Substitutions in a nanobody modelled against a DUF3224 protein

The nanobody covered a surface made largely of beta strands, together with several neighbouring loops, on a DUF3224 domain-containing protein from Acidobacteriota. This surface mixed aromatic and aliphatic side chains with charged groups and glycine-rich backbone. All structures and outcomes here were predicted computationally, not measured by experiment.

The target, possibly one domain of a longer protein: MKIKSPFKITSWEPHTEENDELADIARARIRKEFTGAMTGTSVANAILYQTPAKSGGYAALERITAKIGEREGTFVVQHSGIRGADGSGPAYGDVVPGSGTDGFEGVTGSMNIGQEDDGEFFLFDLEFK

The starting nanobody: QVQLVESGGGSVQAGGSLRLSCAASGYTRFINAMGWFRQAPGKEREGVAALDTGDGSTYYADSVKGRFTVSLDNAKNTVYLQMNSLKPEDTALYYCAAKMFVFGKIKLNDDYHYWGQGTQVTVSA

Structure prediction before any mutation:
């Protein structure tokens, strides 16, 4: 089942420590709001790195509180990506097996992040039990 | 946290110029875009200018192209909006905004993560 869900980031909160030898590798708590075929919100913990030229990479675990048709519940995705200085690049992830609750119990699948003129979206390929 | 502080607003006659400044402080390392927005009384907030902090690309609303210029001083973490040939319809509260690391090219009316308090610009006939 293919699911396209535009999103916006509603908060981007860095976590910092004094004398961090990895100060150029950030930790952030990121919240999203989803619209389209899946509606809902999410919270992620991410680690991120950027070069001075603004290319970079990230990895995240993200809990999504979602509604797809009559299905309501939560699930977790693990995803990562590399971007060039222009903000483009691949980002892919998978549903963490066994993470689904309620209407998402037993959900599996994959996702990627796409972009169009009107914004960014998660593109899911989900299997429901 | 990121804090954004605008300055340089004020009153001018039509045809005049103003330069707005926005100083960014706090966790500025992962700012990927800076933007200027404005909101006139009774209107929706609209994007005016945006700057990609990576490649320096700039974007402008059609209504301000050729009159407004956005620029960045990386050493001071400060973005500027030079406003020339001001018109009464440019009267608004002007906001600075910052977009943190995300995928995608920036665009003028993007989702920004941090906002300043705004600075008033008033252009009289």
């Amino acid at each position: 089942m293919k699911i396209k869900s535009p999103f916006k980031i509603t908060s981007w909160e860095p976590h910092t420590e004094e004398n961090d030898e990895l100060a150029d590798i950030a930790r952030a708590r990121i919240r999203k709001e989803f619209t389209g075929a899946m509606t809902g919100t999410s919270v992620a913990n991410a680690i991120l790195y950027q070069t001075p030229a603004k290319s970079g990479g990230y990895a995240a675990l993200e809990r999504i509180t979602a509604k797809i048709g009559e299905r309501e519940g939560t699930f977790v995705v693990q995803h990562s990506g590399i971007r060039g200085a222009d903000g483009s690049g691949p980002a892919y992830g998978d549903v963490v097996p066994g993470s689904g609750t309620d209407g998402f119990e037993g959900v599996t699948g994959s996702m990627n992040i796409g972009q169009e003129d009107d914004g960014e979206f998660f593109l899911f390929d989900l299997e429901f039990k | 946290q990121v804090q954004l502080v605008e300055s340089g607003g004020g009153s001018v006659q039509a045809g005049g110029s103003l330069r707005l400044s926005c100083a960014a402080s706090g966790y500025t390392r992962f700012i990927n875009a800076m933007g200027w927005f404005r909101q006139a009384p009774g209107k929706e907030r609209e994007g005016v200018a945006a700057l990609d902090t990576g490649d320096g690309s700039t974007y402008y609303a059609d209504s301000v192209k050729g009159r407004f210029t956005v620029s960045l001083d990386n050493a001071k973490n400060t973005v500027y909006l030079q406003m020339n040939s001001l018109k009464p319809e440019d009267t608004a509260l002007y906001y600075c905004a910052a977009k943190m690391f995300v995928f995608g090219k920036i665009k003028l009316n993007d989702d920004y993560h941090y906002w300043g308090q705004g600075t008033q610009v008033t252009v009289s006939a």

Residues are numbered sequentially along each chain, without an antibody numbering scheme. At the start, the binder's CDR1 lay against target W12, L48 and Q50, while its CDR3 reached from target K8 and I9 across to R83 and Q115. Each round made substitutions in the parent, the best design so far, and was compared with it.

The first round paired Y27F in CDR1 with K107E in CDR3, and the modelled interaction stayed about the same. F27 packed against target W12, P14, T16 and A26 just as the tyrosine had, suggesting that the hydroxyl added little. Binder position 107 only grazed the target around D117 with either charge. The parent was kept.

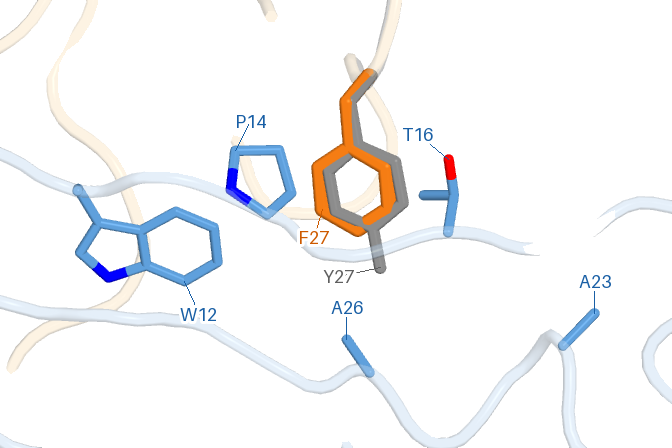
Y27F beside target W12, P14, T16 and A26, with the old side chain gray, the new one orange and target residues blue. Throughout, dashed lines are the polar contacts of just the one model drawn; the description keeps to bonds found in a majority of the models.

Round two combined Y27E and I31T in CDR1, again with no appreciable change in predicted strength. E27 still touched target P14 and T16 but no longer W12 or A26, and T31 lost the backbone hydrogen bond that I31 had made to target K54. The binder shifted, however, bringing its N32 against K54 and its D52 into a salt bridge with that lysine. These gains may have offset the losses. Neither substitution was retained.

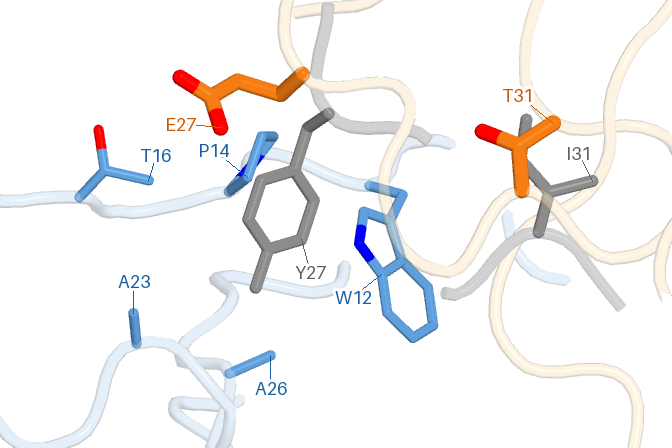
Y27E, from the Y27E and I31T pair, with target W12, P14, T16 and A26.

In round three, D111N in CDR3 strengthened the modelled interaction. The aspartate had packed only against target K8, whereas the asparagine packed against K8 and I9 and hydrogen bonded to the I9 backbone. An amide can donate a hydrogen bond where a carboxylate cannot, which probably suited this stretch of strand. This design became the parent.

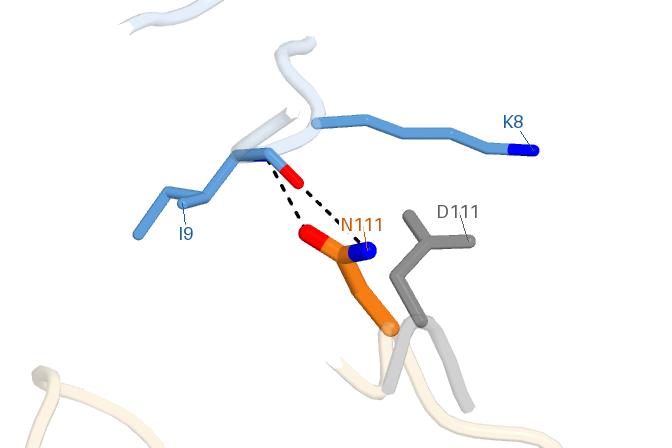
D111N beside target K8 and I9.

F101G, in round four, made the modelled interaction weaker. The CDR3 phenylalanine had packed against target L48, Q50, G56 and R83 while its backbone hydrogen bonded to W12. Glycine barely reached W12, and the binder's I31 and N32 also lost their hydrogen bonds to the target. The ring therefore seemed both to cover this patch and to steady CDR1 beside it, and F101 stayed.

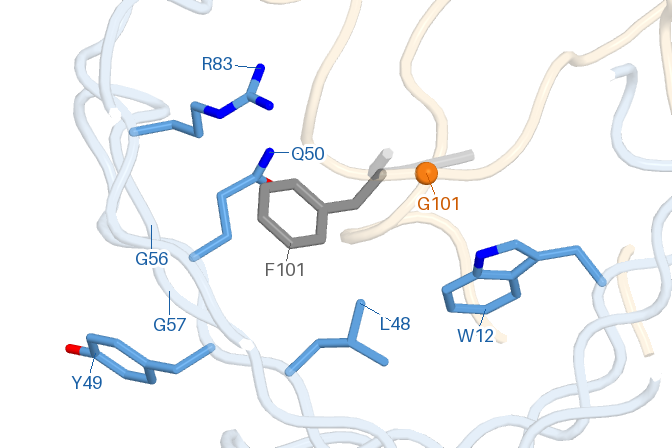
F101G with target W12, L48, Q50, G56 and R83.

Round five introduced F103K and K107R in CDR3, and the modelled interaction grew stronger. F103 had packed against target Y58, G81, I82, R83 and A91. The lysine instead lay along G89, P90, A91 and I113 and hydrogen bonded to the G89 backbone, a plausible use of a greasy stem with a polar tip. R107 hydrogen bonded to the backbone of target D117, where K107 had made only glancing contact. Both were carried forward, though their separate contributions were unknown.

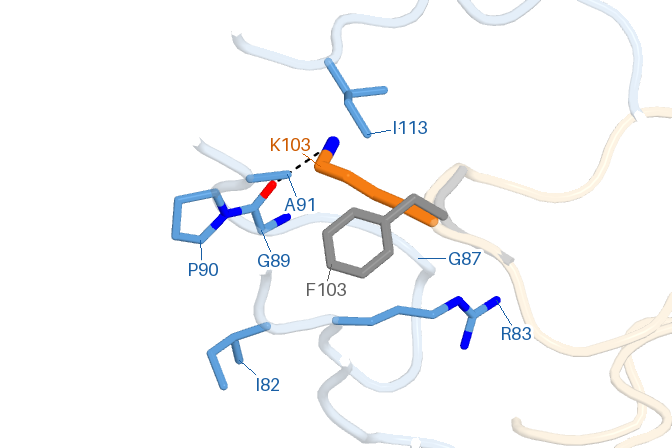
F103K with target R83, G89, P90, A91 and I113.

With N111S in round six, the modelled interaction became much weaker. Serine barely touched target K8, giving up the asparagine's packing on K8 and I9 and its bond to the I9 backbone. Serine can also donate a hydrogen bond, but it was probably too short to do so here. The parent kept N111.

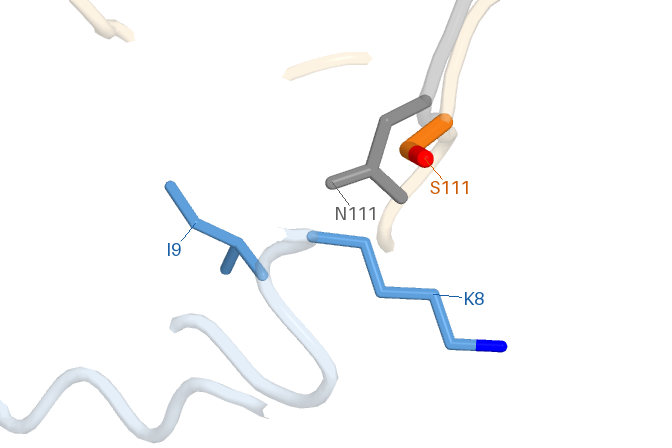
N111S beside target K8 and I9.

Round seven tested N32S in CDR1 with the reversion R107K, which together weakened the modelled interaction. S32 lost the asparagine's hydrogen bond to target Q50 and only brushed R83, while K107 preserved the bond to the target's D117 backbone. The shorter side chain at position 32 was thus the more visible loss, although neither substitution was tested alone. Both were dropped.

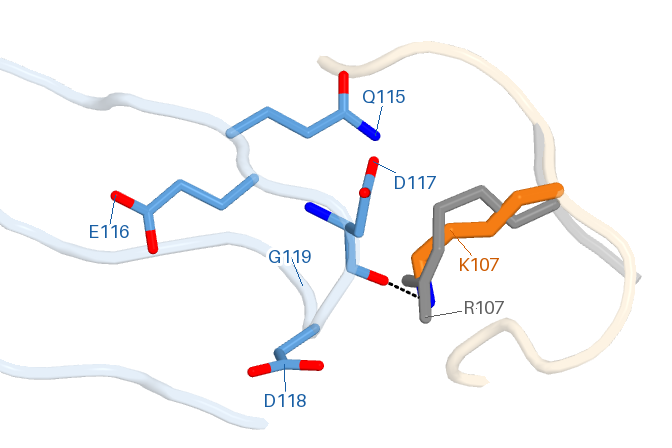
R107K with target Q115, E116, D117, D118 and G119.

D52N in CDR2 gave a stronger modelled interaction in round eight. The aspartate had hardly touched target A85, but the asparagine hydrogen bonded to its backbone. Alongside this, binder N32 gained a hydrogen bond to target R83, though binder G104 lost one. As at position 111, an amide seemed to suit target backbone better than an acid, and removing a negative charge near target D86 may also have helped. This design was the new parent.

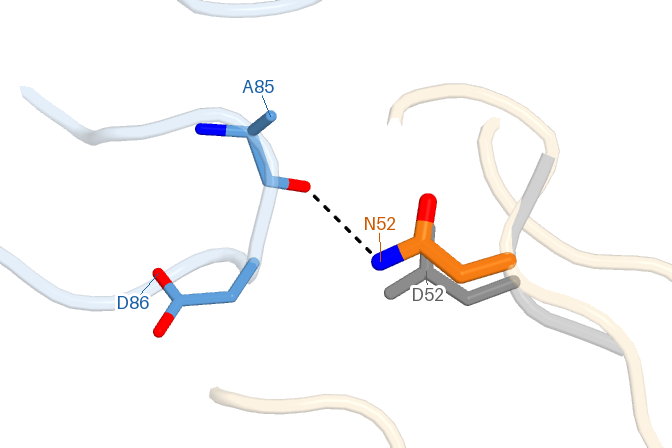
D52N beside target A85 and D86.

In round nine, R29E in CDR1 and F101Y in CDR3 left the modelled interaction weaker. E29 kept the backbone hydrogen bond to target Q50. Y101 kept most of the phenylalanine's packing and added a hydrogen bond to the target's G57 backbone, but binder N52 lost its bond to target A85. Either the reversed charge or the added hydroxyl could have unsettled the fit, and the parent was unchanged.

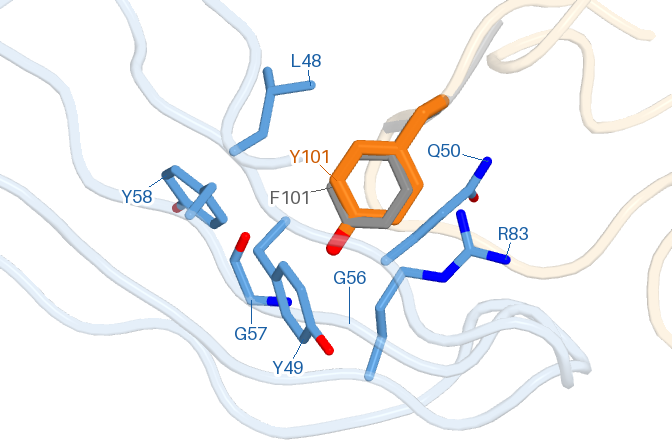
F101Y with target L48, Q50, G56, G57 and R83.

Round ten combined K103F and N111G in CDR3, and predicted binding weakened. The restored phenylalanine packed more widely than the lysine, reaching target Y58, R83 and I113, but could not make its side-chain hydrogen bond to G89. G111 had no stable contact with the target. Losing the asparagine was a likely cost given round six, so this discarded pair did not establish which residue was preferable at binder position 103.

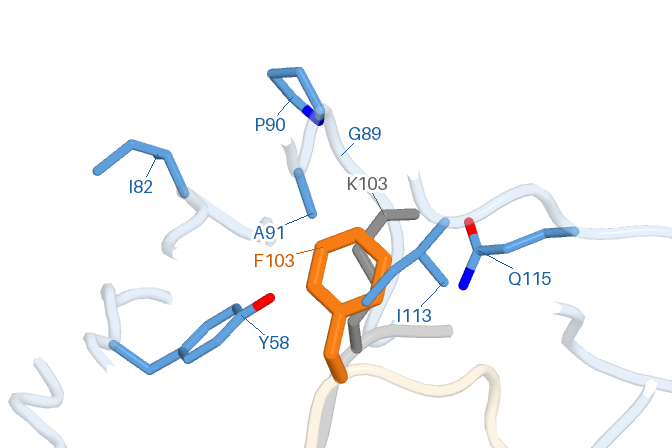
K103F with target Y58, G89, P90, A91 and I113.

The single CDR1 substitution F30I, in round eleven, greatly weakened the modelled interaction. Isoleucine still packed against target W12, A26 and L48, losing only Q50. That small difference in contacts did not fully explain so large an effect, but a broad, flat ring may have filled the patch better than a branched chain. F30 was retained.

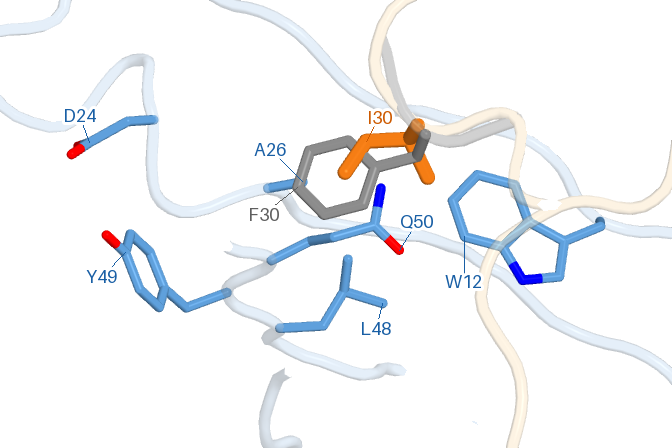
F30I with target W12, A26, L48 and Q50.

Round twelve brought N32R in CDR1 and G104A in CDR3, and the modelled interaction was far weaker. R32 exchanged the asparagine's hydrogen bonds to target Q50 and R83 for bonds to the backbone of K54, G84 and A85, while placing its positive charge close to that of R83. A104 kept the glycine's backbone bond to target G87 and added packing on E120. Repulsion between the arginines was a plausible cause, though the alanine could have contributed. Neither was adopted.

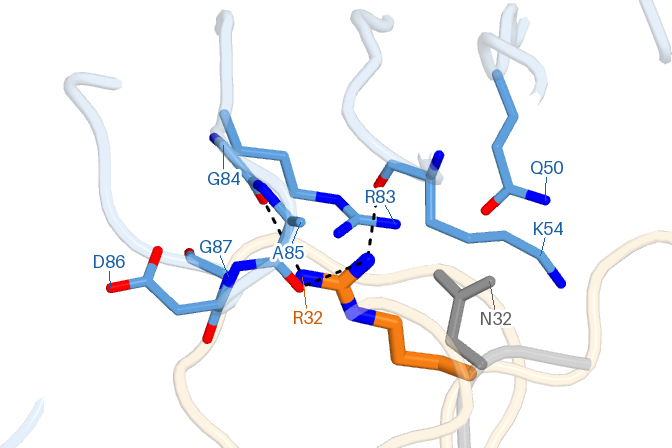
N32R with target Q50, K54, R83, G84 and A85.

I31L in CDR1 and G104V in CDR3 weakened the modelled interaction in round thirteen. Both residues preserved their backbone hydrogen bonds, to target K54 and G87 respectively, and the valine added packing on Q115 and E120. The contacts offered no clear explanation. Glycine allows backbone angles that valine resists, so strain in CDR3 was one possibility. The parent stood.

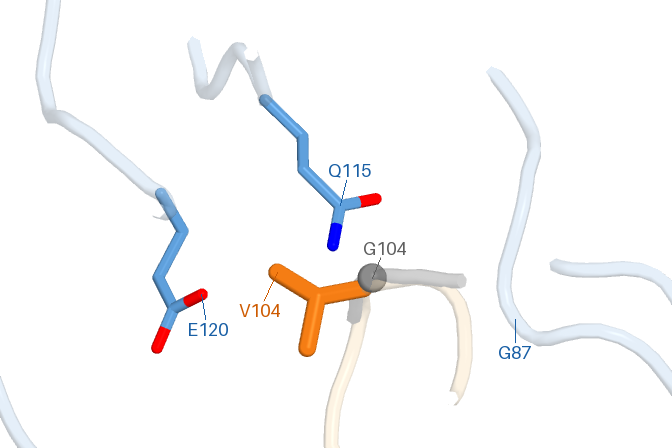
G104V with target G87, Q115 and E120.

In round fourteen, F101P and G104W in CDR3 made the modelled interaction much weaker. Proline touched target W12 and Q50 but lost the ring's packing on L48, G56, G57 and R83, and binder F30 came away from W12. The tryptophan gained packing on target F7, I9, I113, Q115 and E120. That extra contact apparently could not make up for the missing phenylalanine, or carried a cost of its own, and the pair was set aside.

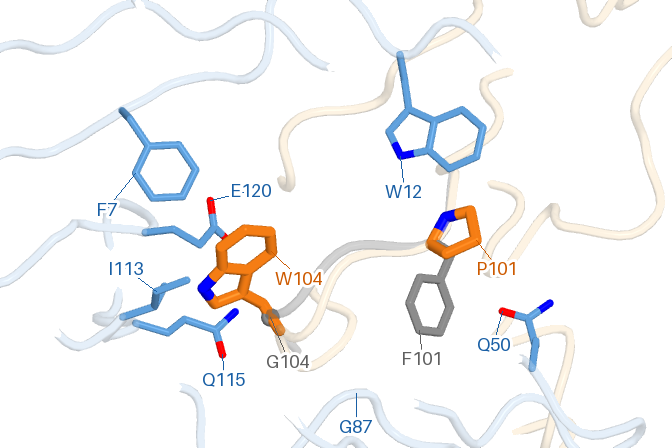
F101P and G104W with target F7, W12, Q50, G87, I113, Q115 and E120.

Round fifteen, D55E in CDR2, left the modelled interaction essentially unchanged. The longer glutamate packed against target A85 and D86, which the aspartate had only skimmed. It formed no hydrogen bond and kept a negative charge beside D86, which may be why the closer contact brought no gain. D55 remained.

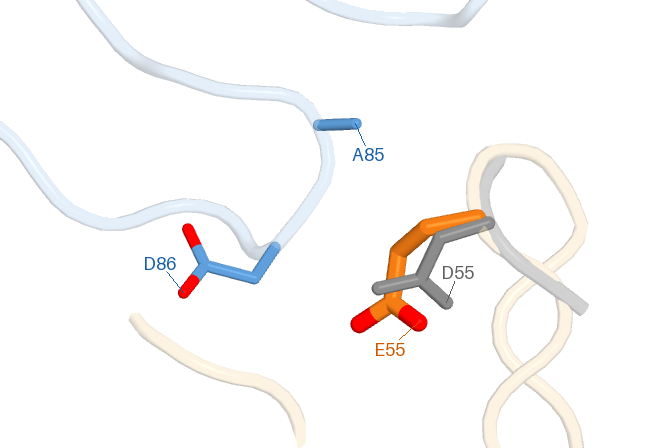
D55E beside target A85 and D86.

Y27W in CDR1 and M100D in CDR3, in round sixteen, sharply weakened the modelled interaction. In the parent, both positions had packed against target W12, with Y27 also covering P14 and T16. The variant could not be placed reliably on the target, so its contacts were unknown. An acid against the W12 ring, or excess bulk at position 27, might have been responsible. The pair was not kept.

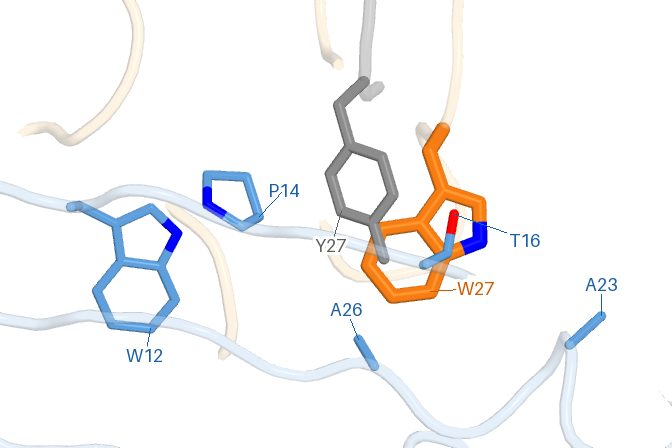
Y27W with target W12, P14, T16 and A26.

The best design overall was the parent from round eight, carrying D52N, F103K, K107R and D111N. Its interface was predicted with confidence, and its modelled interaction was much stronger than that of the starting nanobody.

The final nanobody: QVQLVESGGGSVQAGGSLRLSCAASGYTRFINAMGWFRQAPGKEREGVAALNTGDGSTYYADSVKGRFTVSLDNAKNTVYLQMNSLKPEDTALYYCAAKMFVKGKIRLNDNYHYWGQGTQVTVSA

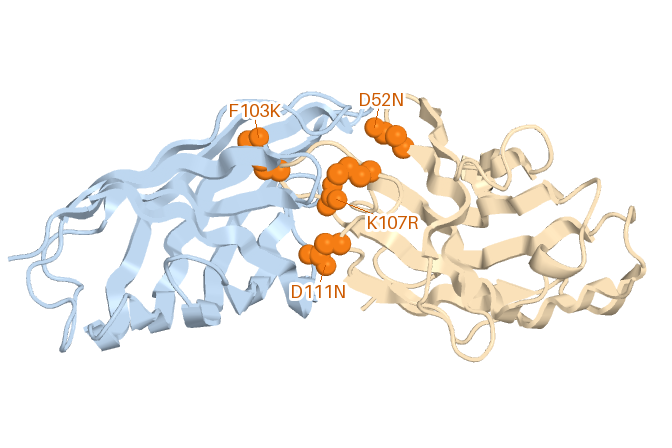
The final complex, with the target pale blue, the binder pale orange and side chains that differ from the start as orange spheres.

For this target, the predictions favored phenylalanines at binder positions 30 and 101, covering the patch around target W12, L48 and Q50. Around that core they favored asparagines at 111 and 52, bonded to the backbone of target I9 and A85, in place of aspartates. Evidence from paired substitutions was less direct, but it supported N32 between target Q50 and R83, glycine at 104 against target G87, and K103 together with R107, the lysine reaching target G89 and the arginine forming a salt bridge with E120 in the final model.

The predictions argued against smaller side chains at binder positions 30, 101 and 111 and, more tentatively, against a positive charge beside target R83, added bulk at 104, or W27 together with D100. Binder positions 27 and 55 tolerated some change without benefit. Additional contacts alone did not reliably improve predicted binding, whereas each improvement came with a new hydrogen bond from a binder side chain to the target's backbone.